# Fitting a helical minibinder to a DUF2958 domain

A surface that mixes oily and charged groups poses a problem for any binder: covering the oily ones is favorable, but each polar group stripped of water along the way needs a new partner. The site considered here, on a bacterial DUF2958 domain-containing protein, is such a surface, built from strands and loops. The binder is a helical miniprotein of 70 residues. Nothing here has been measured, and all structures and outcomes are computed predictions.

Target sequence: MGSQEECEDPILHVKFFTPDGGWTWYVVEGEPLPDRDYLFYGYVIGAEPEWGNFTLSELQSVRGKFNLPVERELWFEPTPFSVIEKRGY

Starting binder sequence: SREERIERIAEELREILKMRGQERLVRIIELGEENGVSEEVMRKIIKLYRKYSEEDAEEFIKILAEIAAQ

A model of the two together, with the target as the first chain:
């Protein structure tokens, strides 16, 4: 619970994004939930960027303006948060 | 000129198609918005892209560039 929260530059292991909605979710850590769901903690870039929890089921419900689903970036390599932060917001 | 815009968009599309597949769609949407493509036309572009075959790349590029340049 607290180890990643104290890390100034955690490693982002997974990236989810909306092709048509401007939202991105970076995953730092996660754990399985009942009902075949999954709980993630990470960095969410939407209206404003913020750290938080989100579930796989929540991601699966998201659609952008062209009704495209969230995708997991297949070639994403583990990346320090600082690399993403420097790309700005 | 319109012809110069078409060729410039076509060159950008060629570079986009060299990218990995998931990045391509994001970049195509961005390119259309940058060129003032309406939401209705963008939906047509997305449908064409979802049926795109690597064997038809130049024809696809020509069609999209003409659509986006309007």
């Amino acid at each position: 619970m607290g180890s990643q929260e104290e890390c100034e530059d955690p490693i982002l292991h997974v990236k989810f994004f909306t092709p048509d909605g401007g939202w991105t979710w970076y995953v730092v850590e996660g754990e399985p939930l009942p009902d075949r769901d999954y709980l993630f903690y990470g960095y969410v870039i939407g209206a404003e960027p913020e750290w938080g929890n989100f579930t796989l089921s929540e991601l699966q419900s998201v659609r952008g303006k062209f009704n495209l689903p969230v995708e997991r970036e297949l070639w994403f390599e583990p990346t320090p948060f600082s690399v993403i932060e420097k790309r700005g917001y | 000129s319109r012809e110069e815009r078409i060729e410039r968009i076509a060159e950008e599309l060629r570079e986009i198609l060299k990218m990995r597949g998931q990045e391509r769609l994001v970049r195509i949407i961005e390119l259309g918005e940058e060129n003032g493509v309406s939401e209705e036309v963008m939906r047509k572009i997305i449908k064409l892209y979802r049926k795109y075959s690597e064997e038809d790349a130049e024809e696809f590029i020509k069609i999209l560039a003409e659509i986006a340049a309007q």

Each variant is made from the best design so far, called the template, and is compared with it. The first template is the starting design, which cannot be placed on the target with any confidence.

## The middle of helix 2

If the binder undergoes I29V, its complex with the target is predicted to form far more readily. V29, on helix 2, rests against target residues P19, D20 and F66. Valine keeps the branched, nonpolar character of isoleucine but is one carbon smaller, so it may fit where the larger residue is crowded. Without a reliable starting complex, that remains an inference. This variant becomes the template.

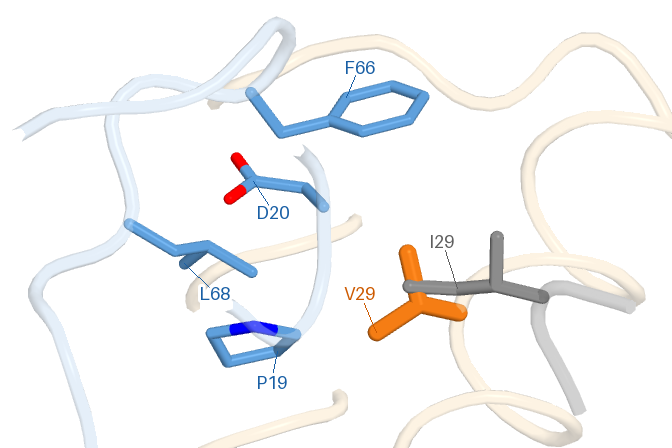
I29V with target residues P19, D20, F66 and L68, the old side chain in gray, the new one in orange and the target's residues in blue. Dashes in these pictures mark polar contacts in a single prediction; the text goes by what most predictions agree on, which may be fewer bonds.

## Helices 2 and 3 against the strands and loops

With E39A in place, the modelled binder plausibly binds the target worse. In the template, E39 of helix 3 lies against target F66 and N67 and forms a hydrogen bond with N67. Alanine cannot make that bond and only grazes F66, so the loss probably reflects its short reach. The template keeps E39.

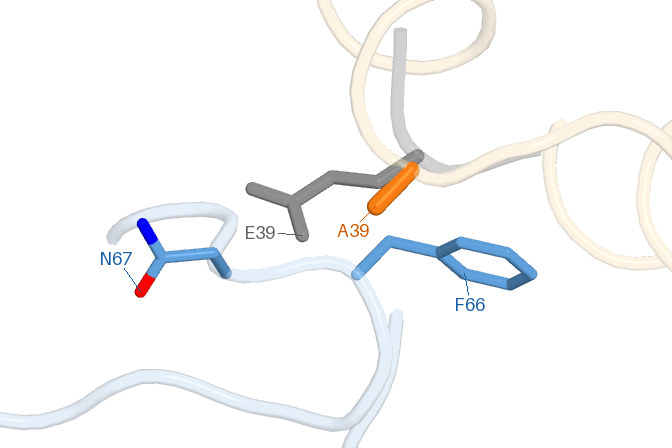
E39A beside target residues F66 and N67.

With the template as the baseline, Q22E/R50M greatly lowers predicted affinity. Binder Q22, on helix 2, hydrogen-bonds to target K15 and T24, leans on K15 and F17, and has a backbone hydrogen bond with E73. Binder R50, on helix 3, forms a salt bridge with target E71. The variant adds a negative charge at one site, removes a positive charge at the other, and has no dependable placement. This result alone cannot divide the blame, and neither substitution is kept.

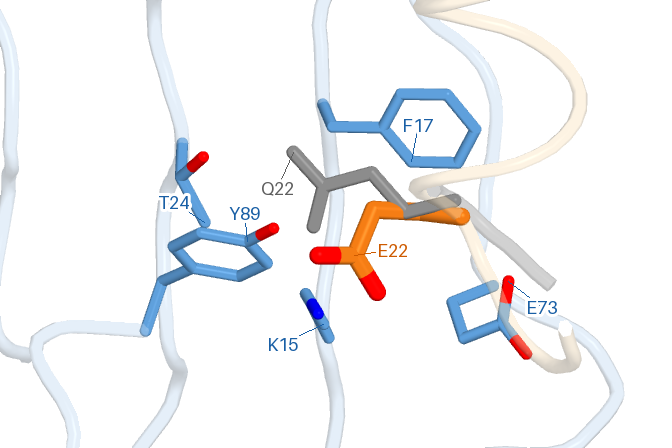
Q22E in the Q22E/R50M variant, laid onto the template's pose, with target K15, F17, T24 and E73.

Under V26H, the computed affinity moves sharply downward. Binder V26, a helical turn from Q22, sits against target F17. Histidine keeps that contact, adds P19 and hydrogen-bonds to the backbone of T18, but binder Q22 loses its packing against K15 and its hydrogen bond to T24. The larger ring seems to gain its contacts by unseating a more valuable neighbor. Valine stays.

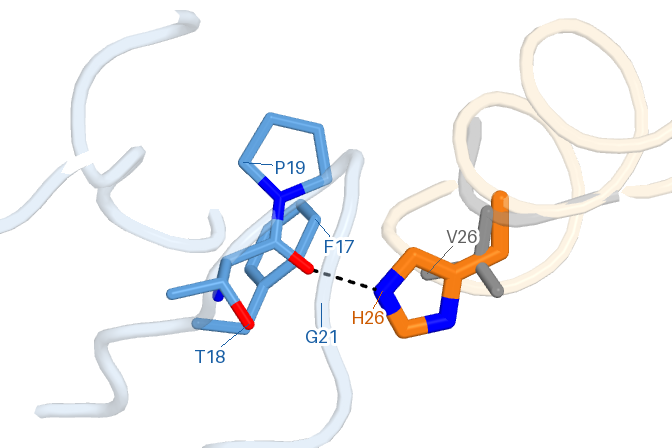
V26H with target residues F17, T18, P19 and G21.

With Y49R, the binder is predicted to hold the target much less tightly. Y49 of helix 3 has no persistent contact with the target, yet the arginine variant cannot be reliably positioned. The contacts do not explain this, although the tyrosine might support the binder's own fold. Y49 is retained.

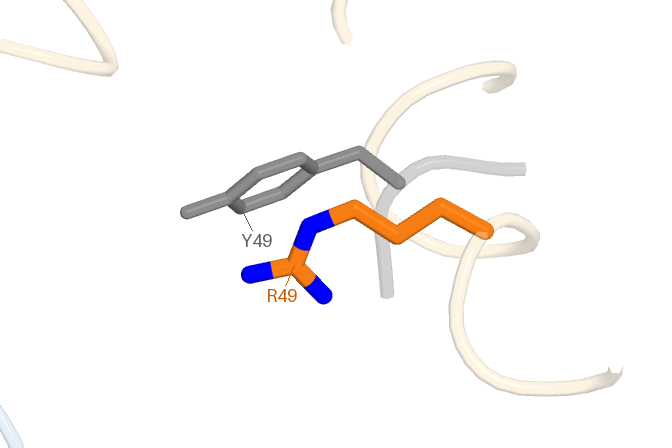
Y49R laid onto the template's pose, with no target residue near enough to draw.

## Helix 2 beside K15, T24 and E73

If the binder receives Q22E alone, the complex is expected to form less readily. Glutamate preserves the contact with target F17 and the backbone hydrogen bond with E73, and it forms a salt bridge with K15. However, the hydrogen bond to T24 disappears, and the new carboxylate lies near that of E73. These costs apparently outweigh the salt bridge, and Q22 stays. The loss is milder than with Q22E/R50M, which suggests that R50M adds harm in that pair.

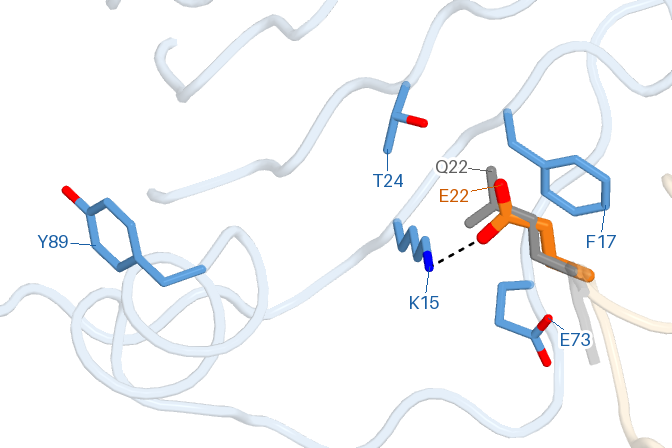
Q22E among target residues K15, F17, T24, E73 and Y89.

With Q22K in place, the modelled binder plausibly binds far worse. Lysine might be expected to suit target E73, but the variant has no well-defined position on the target. It removes the amide and would bring a positive charge close to target K15. A site flanked by both charges seems better served by a neutral group that both donates and accepts hydrogen bonds. The template is unchanged.

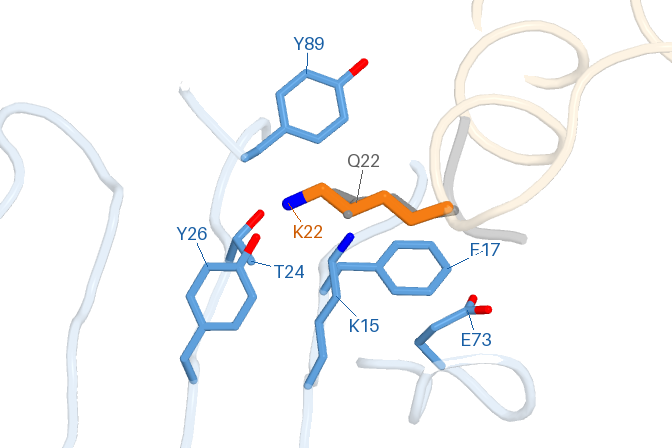
Q22K laid onto the template's pose, with target residues including K15, F17, T24 and E73.

## The loop residues K65, F66 and E71

Relative to the template, E33T greatly lowers the expected affinity. E33 of helix 2 lies along target K65 and F66 and forms a salt bridge with K65. With threonine, the arrangement of the complex becomes uncertain. Threonine is uncharged, short and less suited to a helix, so it probably supplies neither the ion pair nor the packing. The substitution is dropped.

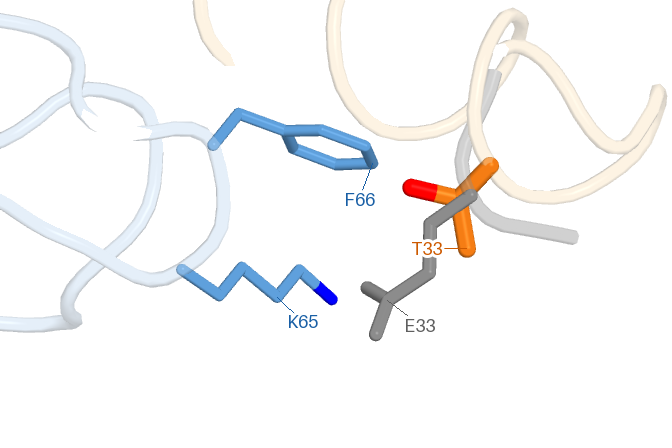
E33T next to target residues K65 and F66.

Under E33W, predicted affinity moves downward. Tryptophan still covers target K65 and F66, and binder V29 gains a contact with L68, but the salt bridge is gone. Since the penalty is smaller than for threonine, packing and charge both appear to matter here. Glutamate offers both and remains in the template.

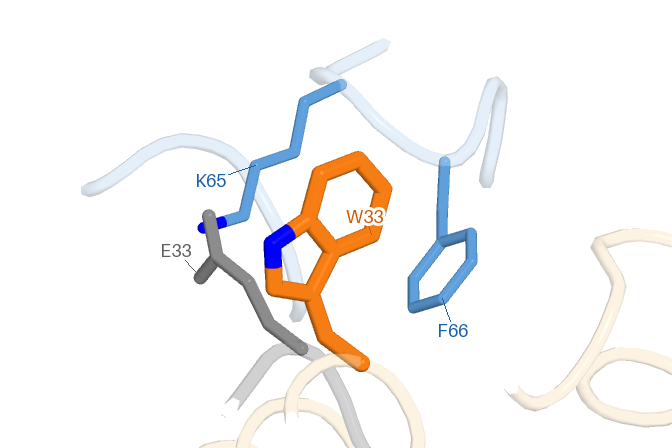
E33W next to target residues K65 and F66.

With R50D, the modelled binder appears to bind much less tightly. The arginine that pairs with target E71 gives way to a short acid, and no trustworthy complex emerges. Loss of the E71 contact, compounded by repulsion between carboxylates, is a likely cause. Aspartate is not adopted.

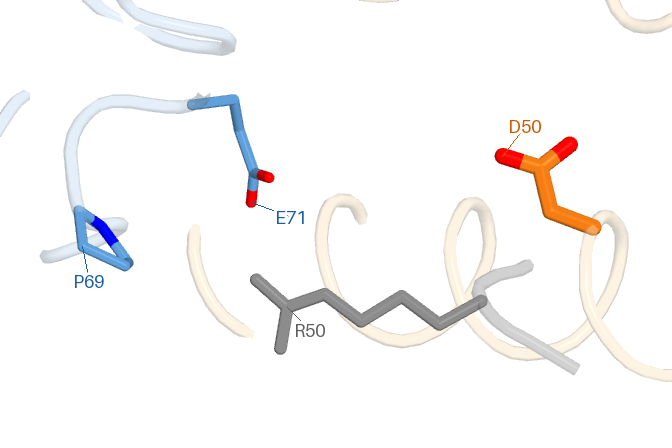
R50D laid onto the template's pose, with target P69 and E71.

## The patches around F17 and F66

If the binder undergoes Q22D, the complex is predicted to form far less readily. Aspartate makes a salt bridge with target K15, touches F17 and E73, and keeps the backbone hydrogen bond with E73. Like glutamate, it loses T24 and puts negative charge beside E73. Its greater penalty may arise because a shorter side chain has less freedom to turn that charge away. Q22 is kept.

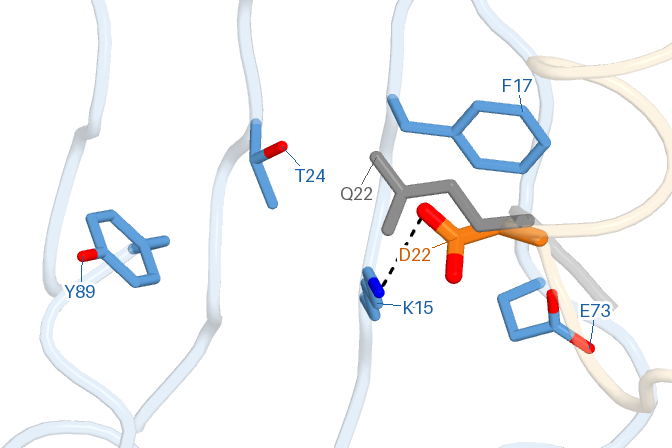
Q22D among target residues K15, F17, T24, E73 and Y89.

With Q22E/E39A in place, the binder is expected to bind far worse. The pair removes the amide that serves target K15 and T24 along with the side chain that reaches F66 and N67, and the binder no longer has a clear placement. Each substitution is less damaging alone, so weakening both helices seems to compound the losses. Neither is carried forward.

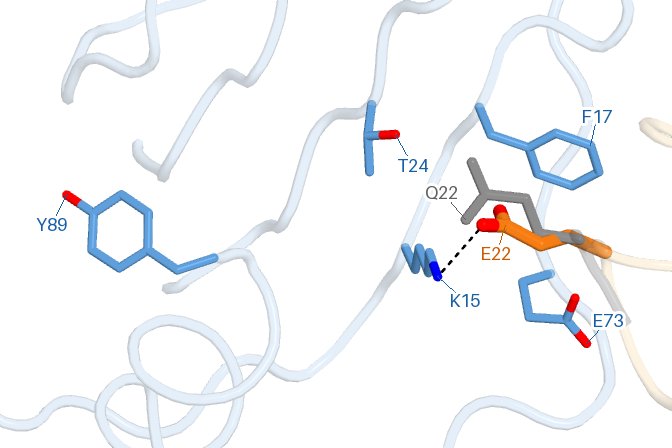
Q22E in the Q22E/E39A variant, with target K15, F17, T24 and E73.

Against the template, V26K steeply lowers computed affinity. Lysine still meets target F17, but binder Q22 loses its hydrogen bond to T24, just as with V26H. Both larger, more polar residues thus disturb the same neighbor, suggesting that position 26 must cover F17 while leaving Q22 room to settle. The template retains valine.

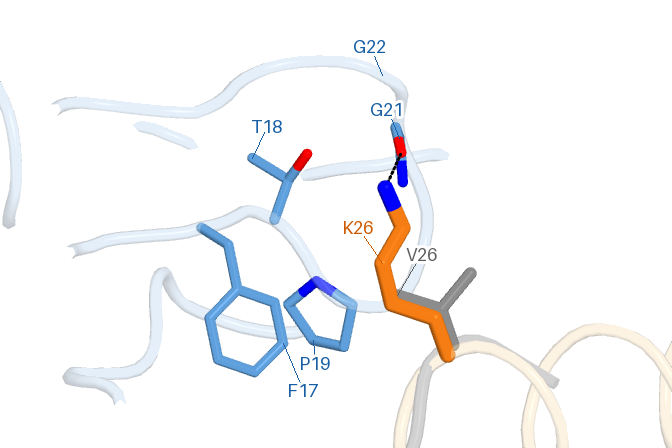
V26K with target residues F17, T18, P19, G21 and G22.

Under R43Q/A68I, predicted affinity moves strongly upward. R43 of helix 3 only brushes target L68, whereas Q43 hydrogen-bonds to the backbone of F66 and N67. Binder position 68, on helix 4, makes no lasting target contact as either alanine or isoleucine. An amide satisfying the loop's backbone groups is an attractive explanation, but neither substitution is tested alone, and isoleucine could act through the binder's fold. Both enter the template alongside I29V.

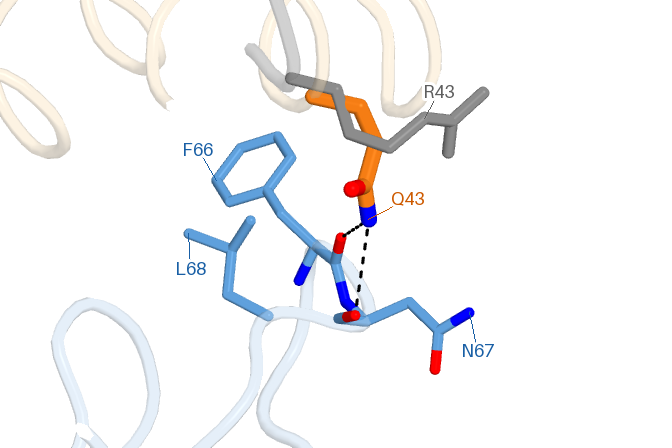
R43Q in the R43Q/A68I variant, with target F66, N67 and L68.

## The acidic pair E71 and E73

With Q22E on this new template, the modelled binder appears to bind less tightly. Glutamate again pairs with target K15 and keeps the F17 contact and the backbone bond with E73, while giving up T24 and approaching the charge of E73. The gain made elsewhere does not seem to alter this local trade, so glutamine stays.

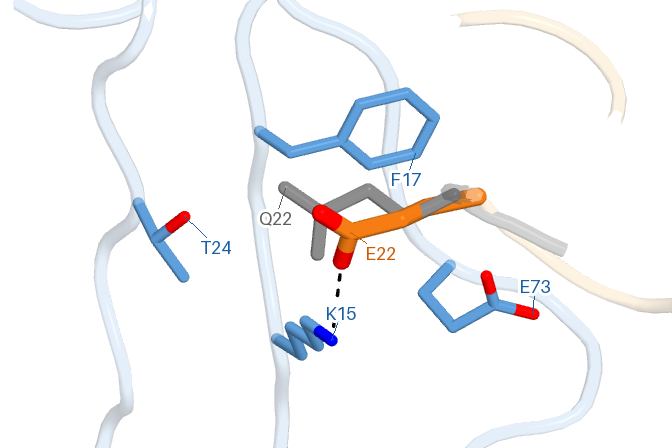
Q22E with target residues K15, F17, T24 and E73.

If the binder undergoes R50H, the complex is predicted to form more readily. The salt bridge from arginine to target E71 is replaced by a hydrogen bond from histidine. E71 therefore seems to need a well-placed polar partner more than a full positive charge, and histidine may benefit from having less flexibility to lose on binding. R50H joins the template.

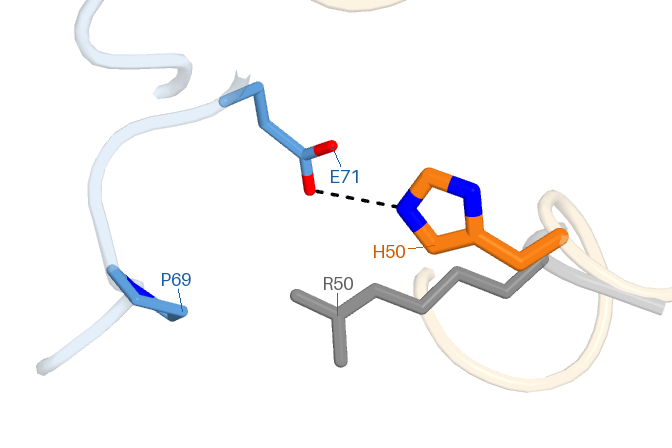
R50H beside target residues P69 and E71.

With Q22E/H50K in place, the modelled binder plausibly binds far worse. In the template, Q22 holds its usual partners and also touches target Y89, while H50 hydrogen-bonds to E71. Changing both leaves the binder without a credible position. Q22E is already unfavorable on earlier templates, and flexible lysine may add to the loss, but H50K is not tested separately. Neither substitution is kept.

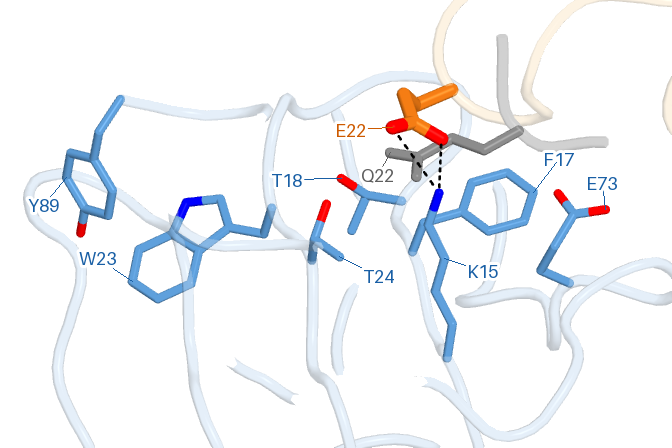
Q22E in the Q22E/H50K variant, with target residues including K15, F17, T24, E73 and Y89.

## The whole interface

The best design carries I29V/R43Q/R50H/A68I. It is predicted to bind far better than the starting design, and its interface is modelled with confidence.

Final binder sequence: SREERIERIAEELREILKMRGQERLVRIVELGEENGVSEEVMQKIIKLYHKYSEEDAEEFIKILAEIIAQ

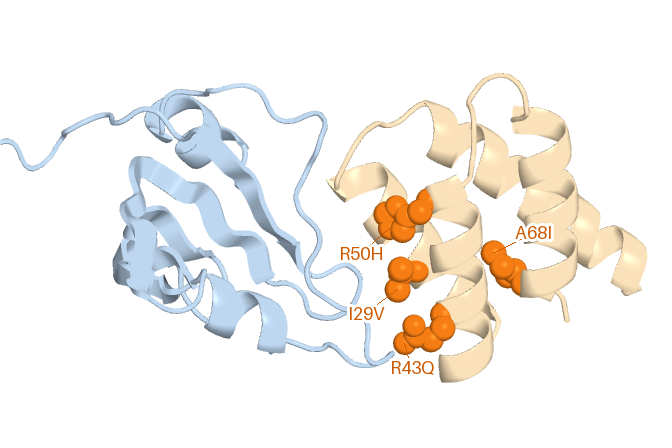
The final complex, with the target in pale blue, the binder in pale orange and the side chains that differ from the start as orange spheres.

The predictions favor a nonpolar center built from helices 2 and 3. Compact valines suit binder position 26, against target F17, and position 29, against P19, D20 and F66. Binder L25 also covers F17, P19 and E71, while M42 meets F66, I46 meets L68 and the loop residue R20 lies against W75, although these positions are not varied.

Around that center, the predictions favor closely matched polar groups on the binder: a neutral glutamine at 22 for K15 and T24, glutamate at 33 for K65 and F66, a side chain with glutamate's reach at 39 for F66 and N67, and histidine at 50 for E71. Glutamine at 43 bonds to the target's loop backbone, with a benefit seen only together with binder I68.

They disfavor either charge at 22, larger polar residues at 26, threonine or tryptophan at 33, truncation at 39, arginine at 49 and an acid at 50. In these models, a new salt bridge or extra contact does not repay the loss of the hydrogen bond between binder Q22 and target T24.